Stepwise changes to an antibody Fv modelled against ferrous iron transport protein A

The target is ferrous iron transport protein A from Ignatzschineria.

Target sequence: MTTMKMLSLDQVNINEPVMIKQLNTPEPSYRHKLLAMGVTPGCEVTVIRTAPLGDPIQVMIRGFQLCLRKKEAASIIVEKRAQ

Starting Fv, numbered sequentially along each chain: VH: QVQLTESGPGLVAPSQSLSITCTVSGFSLTDYLIHWVRQPPGKGLEWLVVIADPDVILYNSALKSRLSISKDNSKSQVFLKMNSLQTDDTAMYYCARDSAGLYWGQGTTLTVSS VL: DIELTQSPATLSVTPGDSVSLSCRASQSVSNNLHWYQQKSHESPRLLIKYASTLESGIPSRFSGSGSGTDFTLSINSVETEDFGMYFCQQQRGLKLTFGGGTKLEIK

The predicted pose of the binder on its target:
Amino acid sequence: MTTMKMLSLDQVNINEPVMIKQLNTPEPSYRHKLLAMGVTPGCEVTVIRTAPLGDPIQVMIRGFQLCLRKKEAASIIVEKRAQ
Amino acid sequence: QVQLTESGPGLVAPSQSLSITCTVSGFSLTDYLIHWVRQPPGKGLEWLVVIADPDVILYNSALKSRLSISKDNSKSQVFLKMNSLQTDDTAMYYCARDSAGLYWGQGTTLTVSS
Amino acid sequence: DIELTQSPATLSVTPGDSVSLSCRASQSVSNNLHWYQQKSHESPRLLIKYASTLESGIPSRFSGSGSGTDFTLSINSVETEDFGMYFCQQQRGLKLTFGGGTKLEIK
Repeated sequence: MTTMKMLSLDQVNINEPVMIKQLNTPEPSYRHKLLAMGVTPGCEVTVIRTAPLGDPIQVMIRGFQLCLRKKEAASIIVEKRAQ
Repeated sequence: QVQLTESGPGLVAPSQSLSITCTVSGFSLTDYLIHWVRQPPGKGLEWLVVIADPDVILYNSALKSRLSISKDNSKSQVFLKMNSLQTDDTAMYYCARDSAGLYWGQGTTLTVSS
Repeated sequence: DIELTQSPATLSVTPGDSVSLSCRASQSVSNNLHWYQQKSHESPRLLIKYASTLESGIPSRFSGSGSGTDFTLSINSVETEDFGMYFCQQQRGLKLTFGGGTKLEIK
């Protein structure tokens, strides 16, 4: 097994690229919205900004910026790259 | 191991319909986008459609009236249908998983000829 | 829609030569551009992801560069196994766009 760590996207350090592993989104319609925006397993995502209260979270994914609420980001499971 | 395998009829007469199945293993269809892409002999790649879930489908606008796509997550299968086949629909048909670039199936050849 | 224009259409080279293949996008795709190799009678094989990241298992003689609209795939010291078609592909959203391809052939 690798030394990679799993965490939710709302807990990722700013400017640290991570890999999306799964979507634990409780509502099907919301999960479909995320998939339609290109938030899919296997994609690299980077948190580029977090508002002062931790919500919303701005990320870079597939070459564009996307704003996520903290609850949305919390449902996205990511993996840090081992170094 | 991630695998995608296309299966289809091989030879079809003009005006008939195409049905191709993509069977996947090593991952869940609920968490990945699947694309269909075709390639006429000796020519480039043409994107046809993407499906994430029954409600998230986007078709190539030029082919939209002739295409439909569906999937069965429990069987790990994606189904492509194309109506009103013409000889210029002759191509290799691929399914591909979208994950930091595309992971391609082996492809299945369709020949449209009388 | 984003168009990808690859040039040249054909490169005829001798093994050992170094080559560069061009892909130009009609509008910026940032770094969301991938390169594929397709040998005769095979499906495409991912070489380079996100403009410059080498896919696992791909020889280091392959490299990618560029961002925005202009991208280059470089092969340092072409080997006989490298002859075939090369395609660029963008995915800034859900729609895919492919370049028309560059054929790398033996001189």

All structures are modelled, and the effects on binding are estimates drawn from them that have not been tested by experiment.

The first step is VH D31I. Carrying it, the binder is predicted to be impaired in binding relative to its parent, the starting design. In CDR-H1, VH D31 forms a salt bridge with target R31. Isoleucine has no charge to offer the arginine, which probably explains the loss, although the variant cannot be placed reliably on the target.

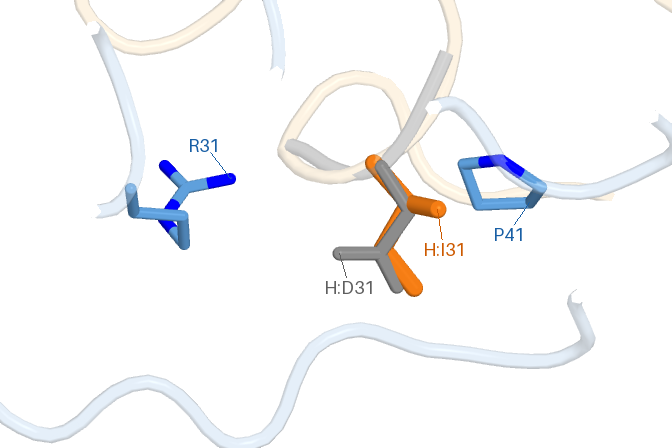
VH D31I overlaid on the parent's pose near target R31 and P41, with the old side chain gray, the new one orange and target residues blue. Throughout, dashed lines are the polar contacts of just the one model drawn; only those that persist from model to model count as bonds in the text.

For VH D98F, the predicted binding outlook is strongly negative. VH D98, in CDR-H3, pairs with target R62 through a salt bridge. Phenylalanine replaces that small acid with a neutral ring. The model settles on no dependable pose, so lost charge and added bulk both remain possible causes.

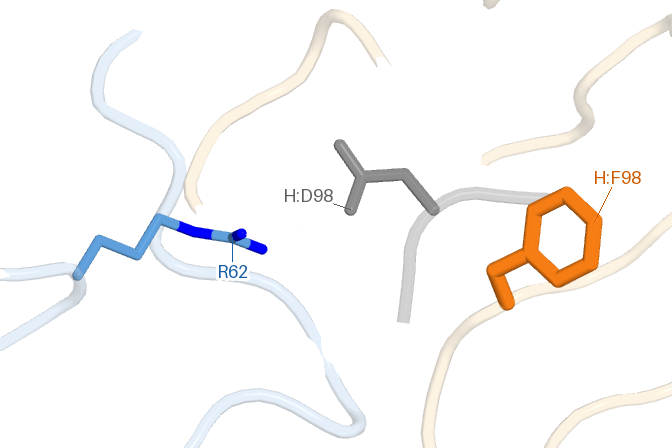
VH D98F beside target R62.

With VH S99D, the binder is expected to attach far less firmly. This CDR-H3 serine only grazes target P41 and G42, and the variant's position is uncertain. A larger, charged group may be hard to accommodate against a stretch of loop that has no positive side chain.

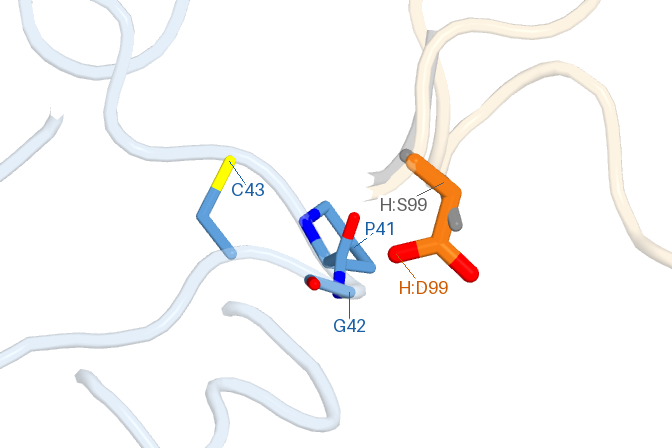
VH S99D superimposed on the parent's pose, with target P41, G42 and C43.

Carrying VH D98H, the binder is modelled as greatly impaired relative to the parent. Histidine can form hydrogen bonds but lacks the negative charge that pairs with target R62. No reliable complex emerges, consistent with a need for that salt bridge.

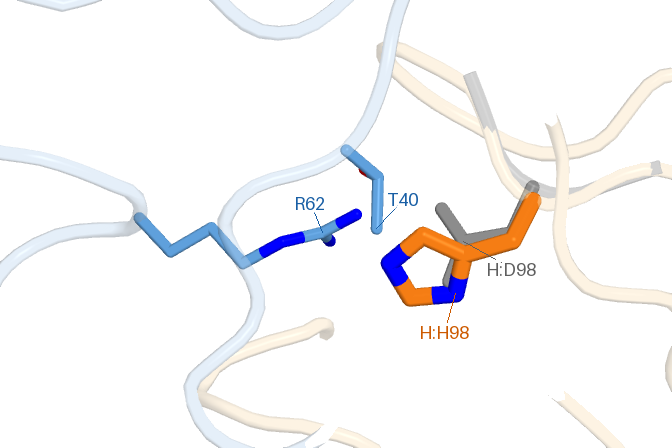
VH D98H overlaid on the parent's pose, with target T40 and R62.

The computed outlook for VH D98W is very unfavorable. Tryptophan can stack against arginine in other settings, but here it yields no trustworthy binding geometry. Ring side chains appear to be poor substitutes for the aspartate facing target R62.

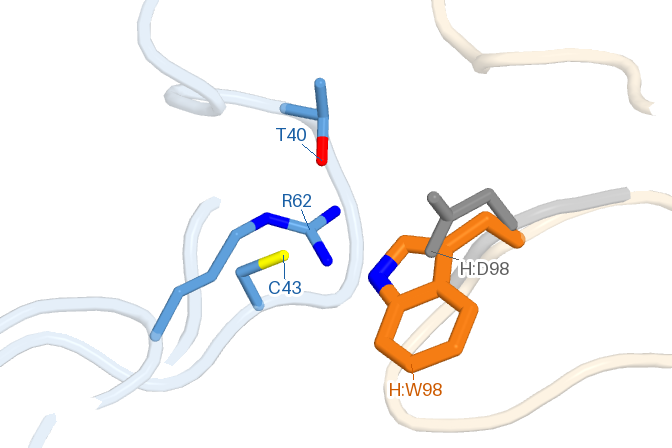
VH D98W laid over the parent's pose, near target T40, C43 and R62.

With VL R92K, the binder is predicted to hold the target more firmly. The CDR-L3 arginine makes only glancing contact with target R62 and F64, and the lysine makes similarly light contact with target R62 and G63. A smaller cationic group may sit more easily near the target arginine, but the contacts do not establish a cause. This variant becomes the parent.

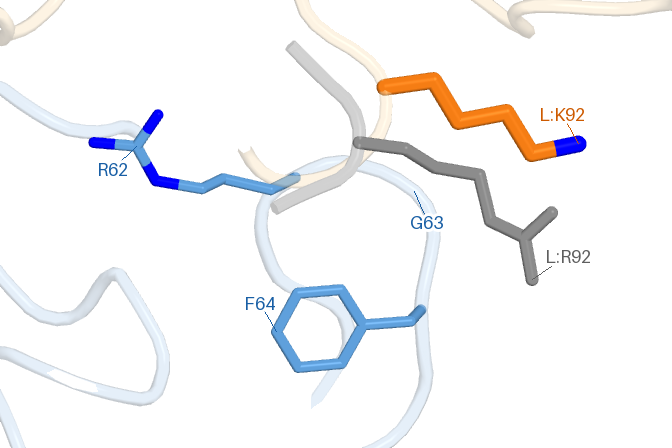
VL R92K beside target R62, G63 and F64.

Carrying VH V56Q, the binder shows improved predicted binding over the new parent. In CDR-H2, both valine and glutamine rest against A36 in a target helix. Glutamine retains the packing while adding reach and an amide, which could suit exposed backbone groups nearby. The change is carried forward with VL R92K.

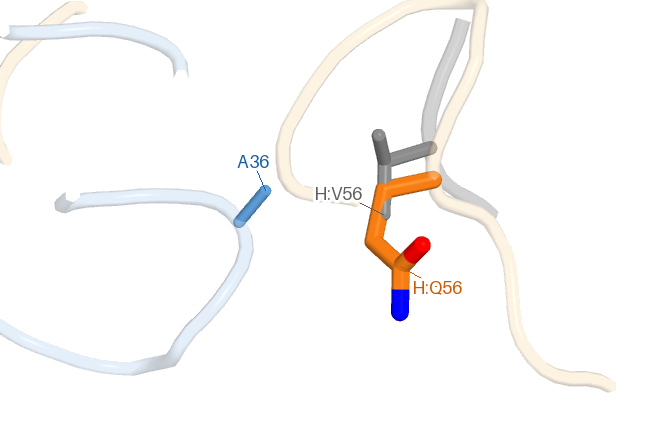
VH V56Q beside target A36.

For VH A52L, the modelled outlook is negative. The CDR-H2 alanine sits against target L35, whereas leucine merely brushes target L35 and A36. New packing of VH L33 on target T40 and VL L94 on target G38 does not compensate. The larger side chain may shift the interface instead of filling a gap.

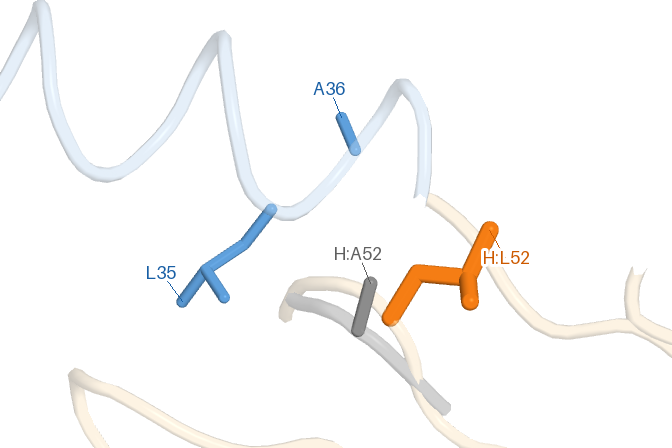
VH A52L with target L35 and A36.

With VL N32L, the binder is expected to attach about as firmly as the parent. Both side chains lie against target R62 from CDR-L1. Their similar size suggests that this contact depends more on shape than on the amide. The parent keeps its asparagine.

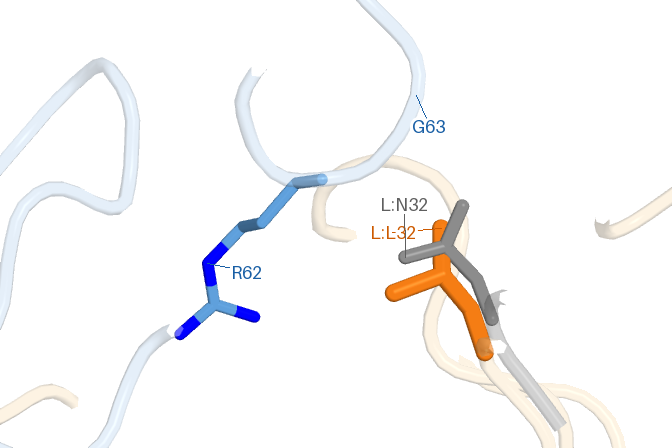
VL N32L near target R62 and G63.

Carrying VH D98E, the binder is predicted to be severely impaired compared with the parent. Glutamate preserves the charge used in the salt bridge to target R62 and adds just one methylene, yet the variant has no well-defined pose. Charge alone therefore seems insufficient, and all the replacements at this position point to a need for aspartate's short reach as well.

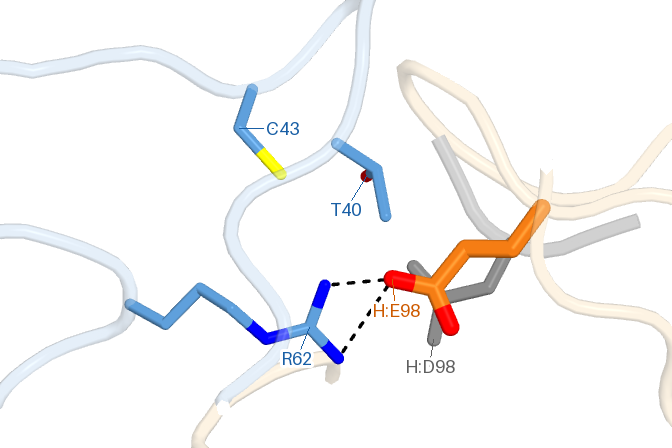
VH D98E with target T40, C43 and R62.

For VH S99D, now made in the parent bearing VH V56Q + VL R92K, the computed outlook is negative. In this background the serine forms a hydrogen bond to the backbone of target P41, while aspartate only skims target P41 and G42. Elsewhere, VH L33 gains packing on target T40, VH D98 a hydrogen bond to the same threonine, and VL Y50 one to the backbone of target G42. These apparently do not repay the cost of fitting a carboxylate against the loop.

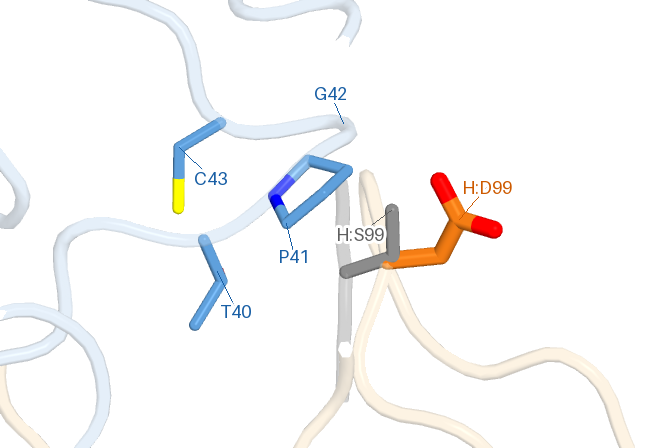
VH S99D beside target T40, P41, G42 and C43.

With VH Y32W, the binder is predicted to attach less firmly. Either CDR-H1 ring packs against target P41, and the variant adds contact between VH L33 and target T40. The contacts do not explain the decline, though the larger indole may fit the proline less well.

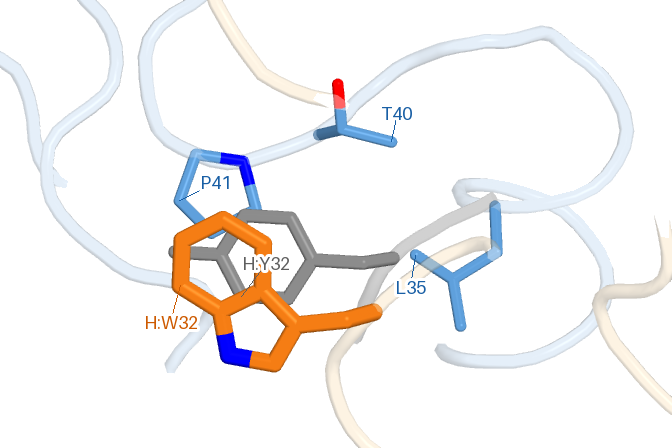
VH Y32W near target L35, T40 and P41.

Carrying VL N31S, the binder is weaker than the parent in modelled binding. The CDR-L1 asparagine forms a hydrogen bond with target E44, whereas serine makes no consistent contact, probably because it is too short. The loss occurs despite new contacts to target R62, namely packing by VL Q91 and a hydrogen bond from the backbone of VL G93.

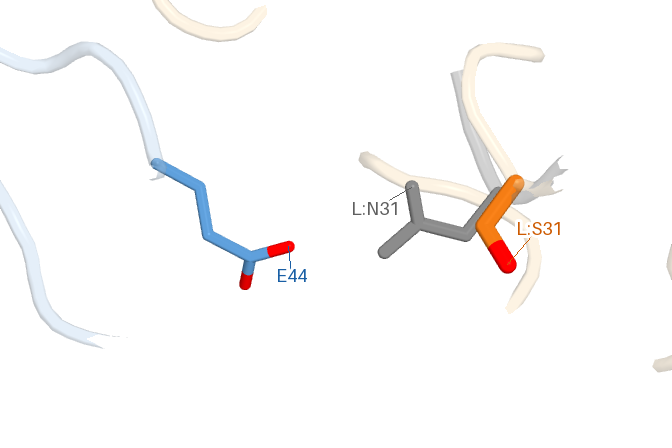
VL N31S with target E44.

The predicted outlook for VH S99H is strongly negative. Histidine trades the serine's hydrogen bond to the target P41 backbone for packing against target P41 and G42. VH L33, VH A100 and VL Q91 also gain packing, on target T40, G42 and R62 respectively. More contact need not mean a better fit: together with the aspartate results, this suggests that the position suits a small, neutral side chain.

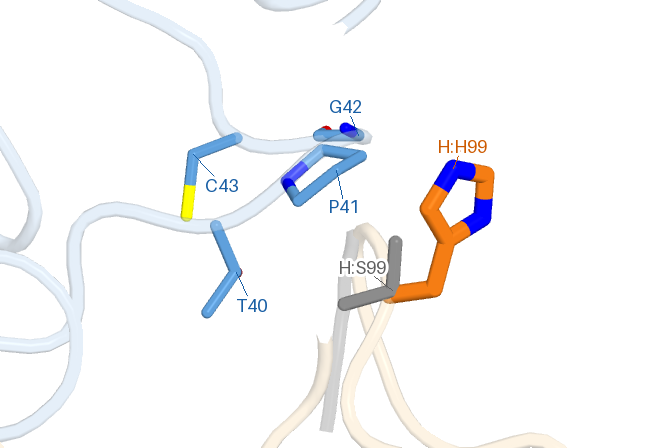
VH S99H alongside target T40, P41, G42 and C43.

With VL L96S, the binder is expected to attach more firmly. Neither residue at this CDR-L3 position has sustained contact with the target. Elsewhere, VH L33 comes to rest on target T40, and VH S99 loses its hydrogen bond to the target P41 backbone, so that bond appears dispensable. The benefit is presumably indirect, perhaps through the way the VH and VL loops settle together. The change joins the parent.

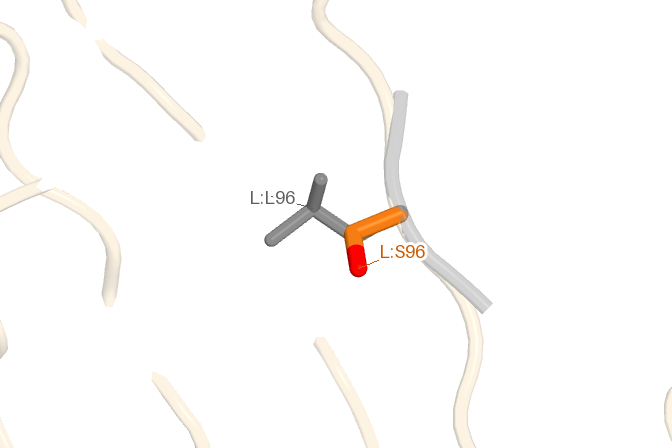
VL L96S, with no target residue near enough to be drawn.

Carrying VH D31G, the binder is computed to be greatly impaired relative to this parent. The salt bridge to target R31 disappears, and glycine scarcely touches target L35 and P41. VH Q56 also loses a hydrogen bond to the backbone of target A36. VH D53 gains a hydrogen bond and packing with target H32, and VL K92 packs against target F64, without making up the deficit. As with isoleucine, removal of the acid is the likely cause.

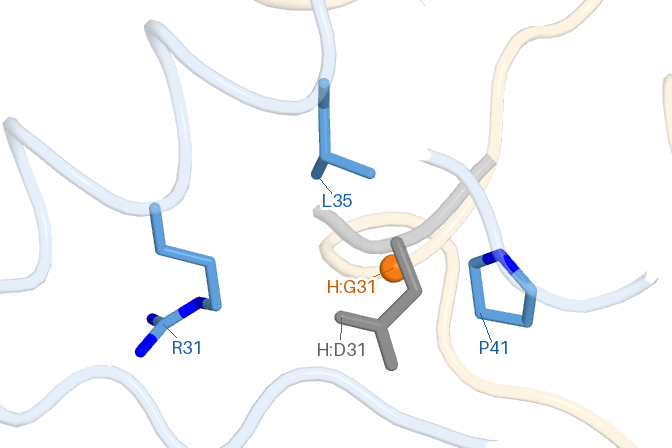
VH D31G near target R31, L35 and P41.

For VL N31H, the modelled outlook is roughly neutral. Histidine keeps the hydrogen bond to target E44 and also packs against that residue. VL K49 gains a hydrogen bond to the target G42 backbone, while packing is lost between VH L33 and target T40 and between VL N32 and target R62. Set beside the serine result, this suggests that reaching the glutamate is what matters. The change is not retained.

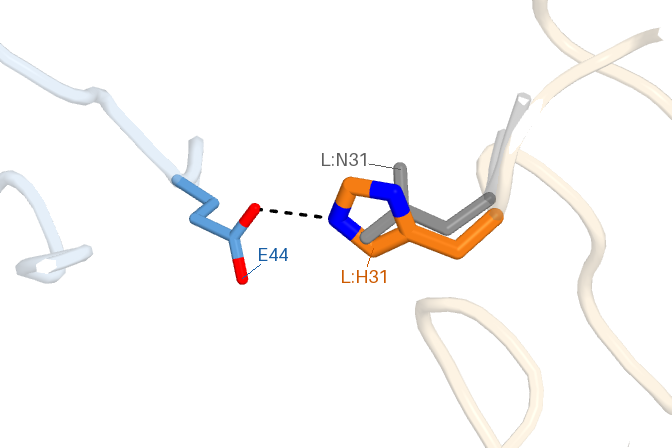
VL N31H beside target E44.

With VH Y32F, the binder is predicted to attach with about equal firmness. Phenylalanine lies against target P41 as tyrosine does, implying that the ring supplies the contact and the hydroxyl adds little. Tyrosine stays in place.

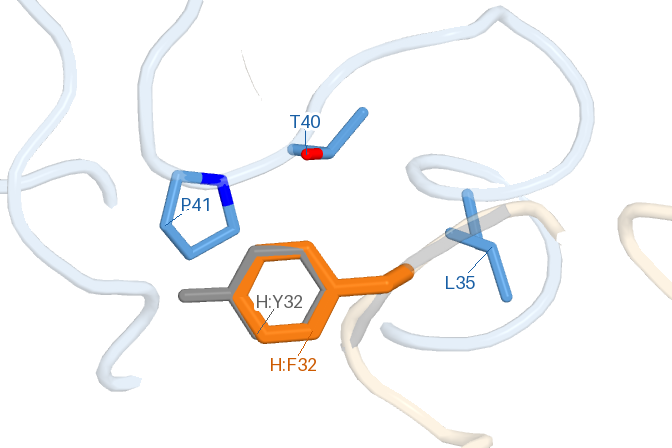
VH Y32F with target L35, T40 and P41.

The best design overall carries VH V56Q + VL R92K + VL L96S. Its predicted binding is far better than that of the starting Fv, and its interface is modelled with confidence.

Final sequence: VH: QVQLTESGPGLVAPSQSLSITCTVSGFSLTDYLIHWVRQPPGKGLEWLVVIADPDQILYNSALKSRLSISKDNSKSQVFLKMNSLQTDDTAMYYCARDSAGLYWGQGTTLTVSS VL: DIELTQSPATLSVTPGDSVSLSCRASQSVSNNLHWYQQKSHESPRLLIKYASTLESGIPSRFSGSGSGTDFTLSINSVETEDFGMYFCQQQKGLKSTFGGGTKLEIK

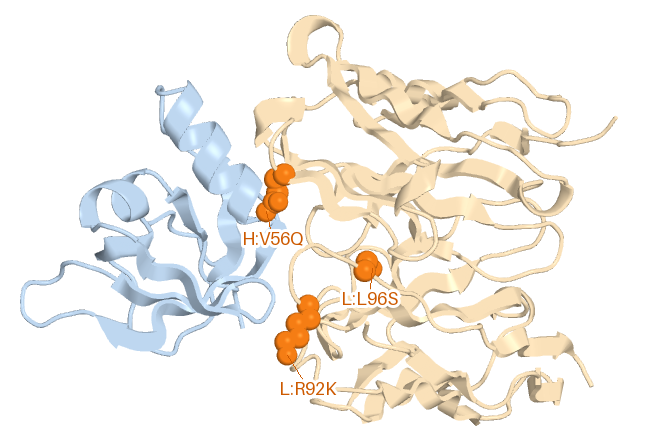
The whole final complex, with the target pale blue, the binder pale orange and side chains that differ from the start as orange spheres.

Against this target, the predictions favor two aspartates placed opposite arginines: VH D31 at target R31 and VH D98 at target R62. In the final model, target R62 is further held by packing from VL N32 and VL L94 and by a backbone-to-backbone hydrogen bond with VL G93. Along the target loop at P41 and G42, the preference is for a single aromatic ring at VH 32 and a small serine at VH 99, with VH A100 resting on the glycine. Target E44 is best met by a hydrogen-bonding side chain of sufficient reach at VL 31, either asparagine or histidine, while VL Y50 packs on that glutamate and bonds to its backbone.

At the target helix, the predictions favor alanine at VH 52 against target L35, which VH L33 also contacts, and glutamine at VH 56, which packs on target A36 and bonds to its backbone. Lysine at VL 92 and serine at VL 96 are favored despite little or no direct contact. The models argue against removing either aspartate, lengthening VH D98 even to glutamate, shortening VL N31 to serine, or adding bulk at VH 32, 52 or 99.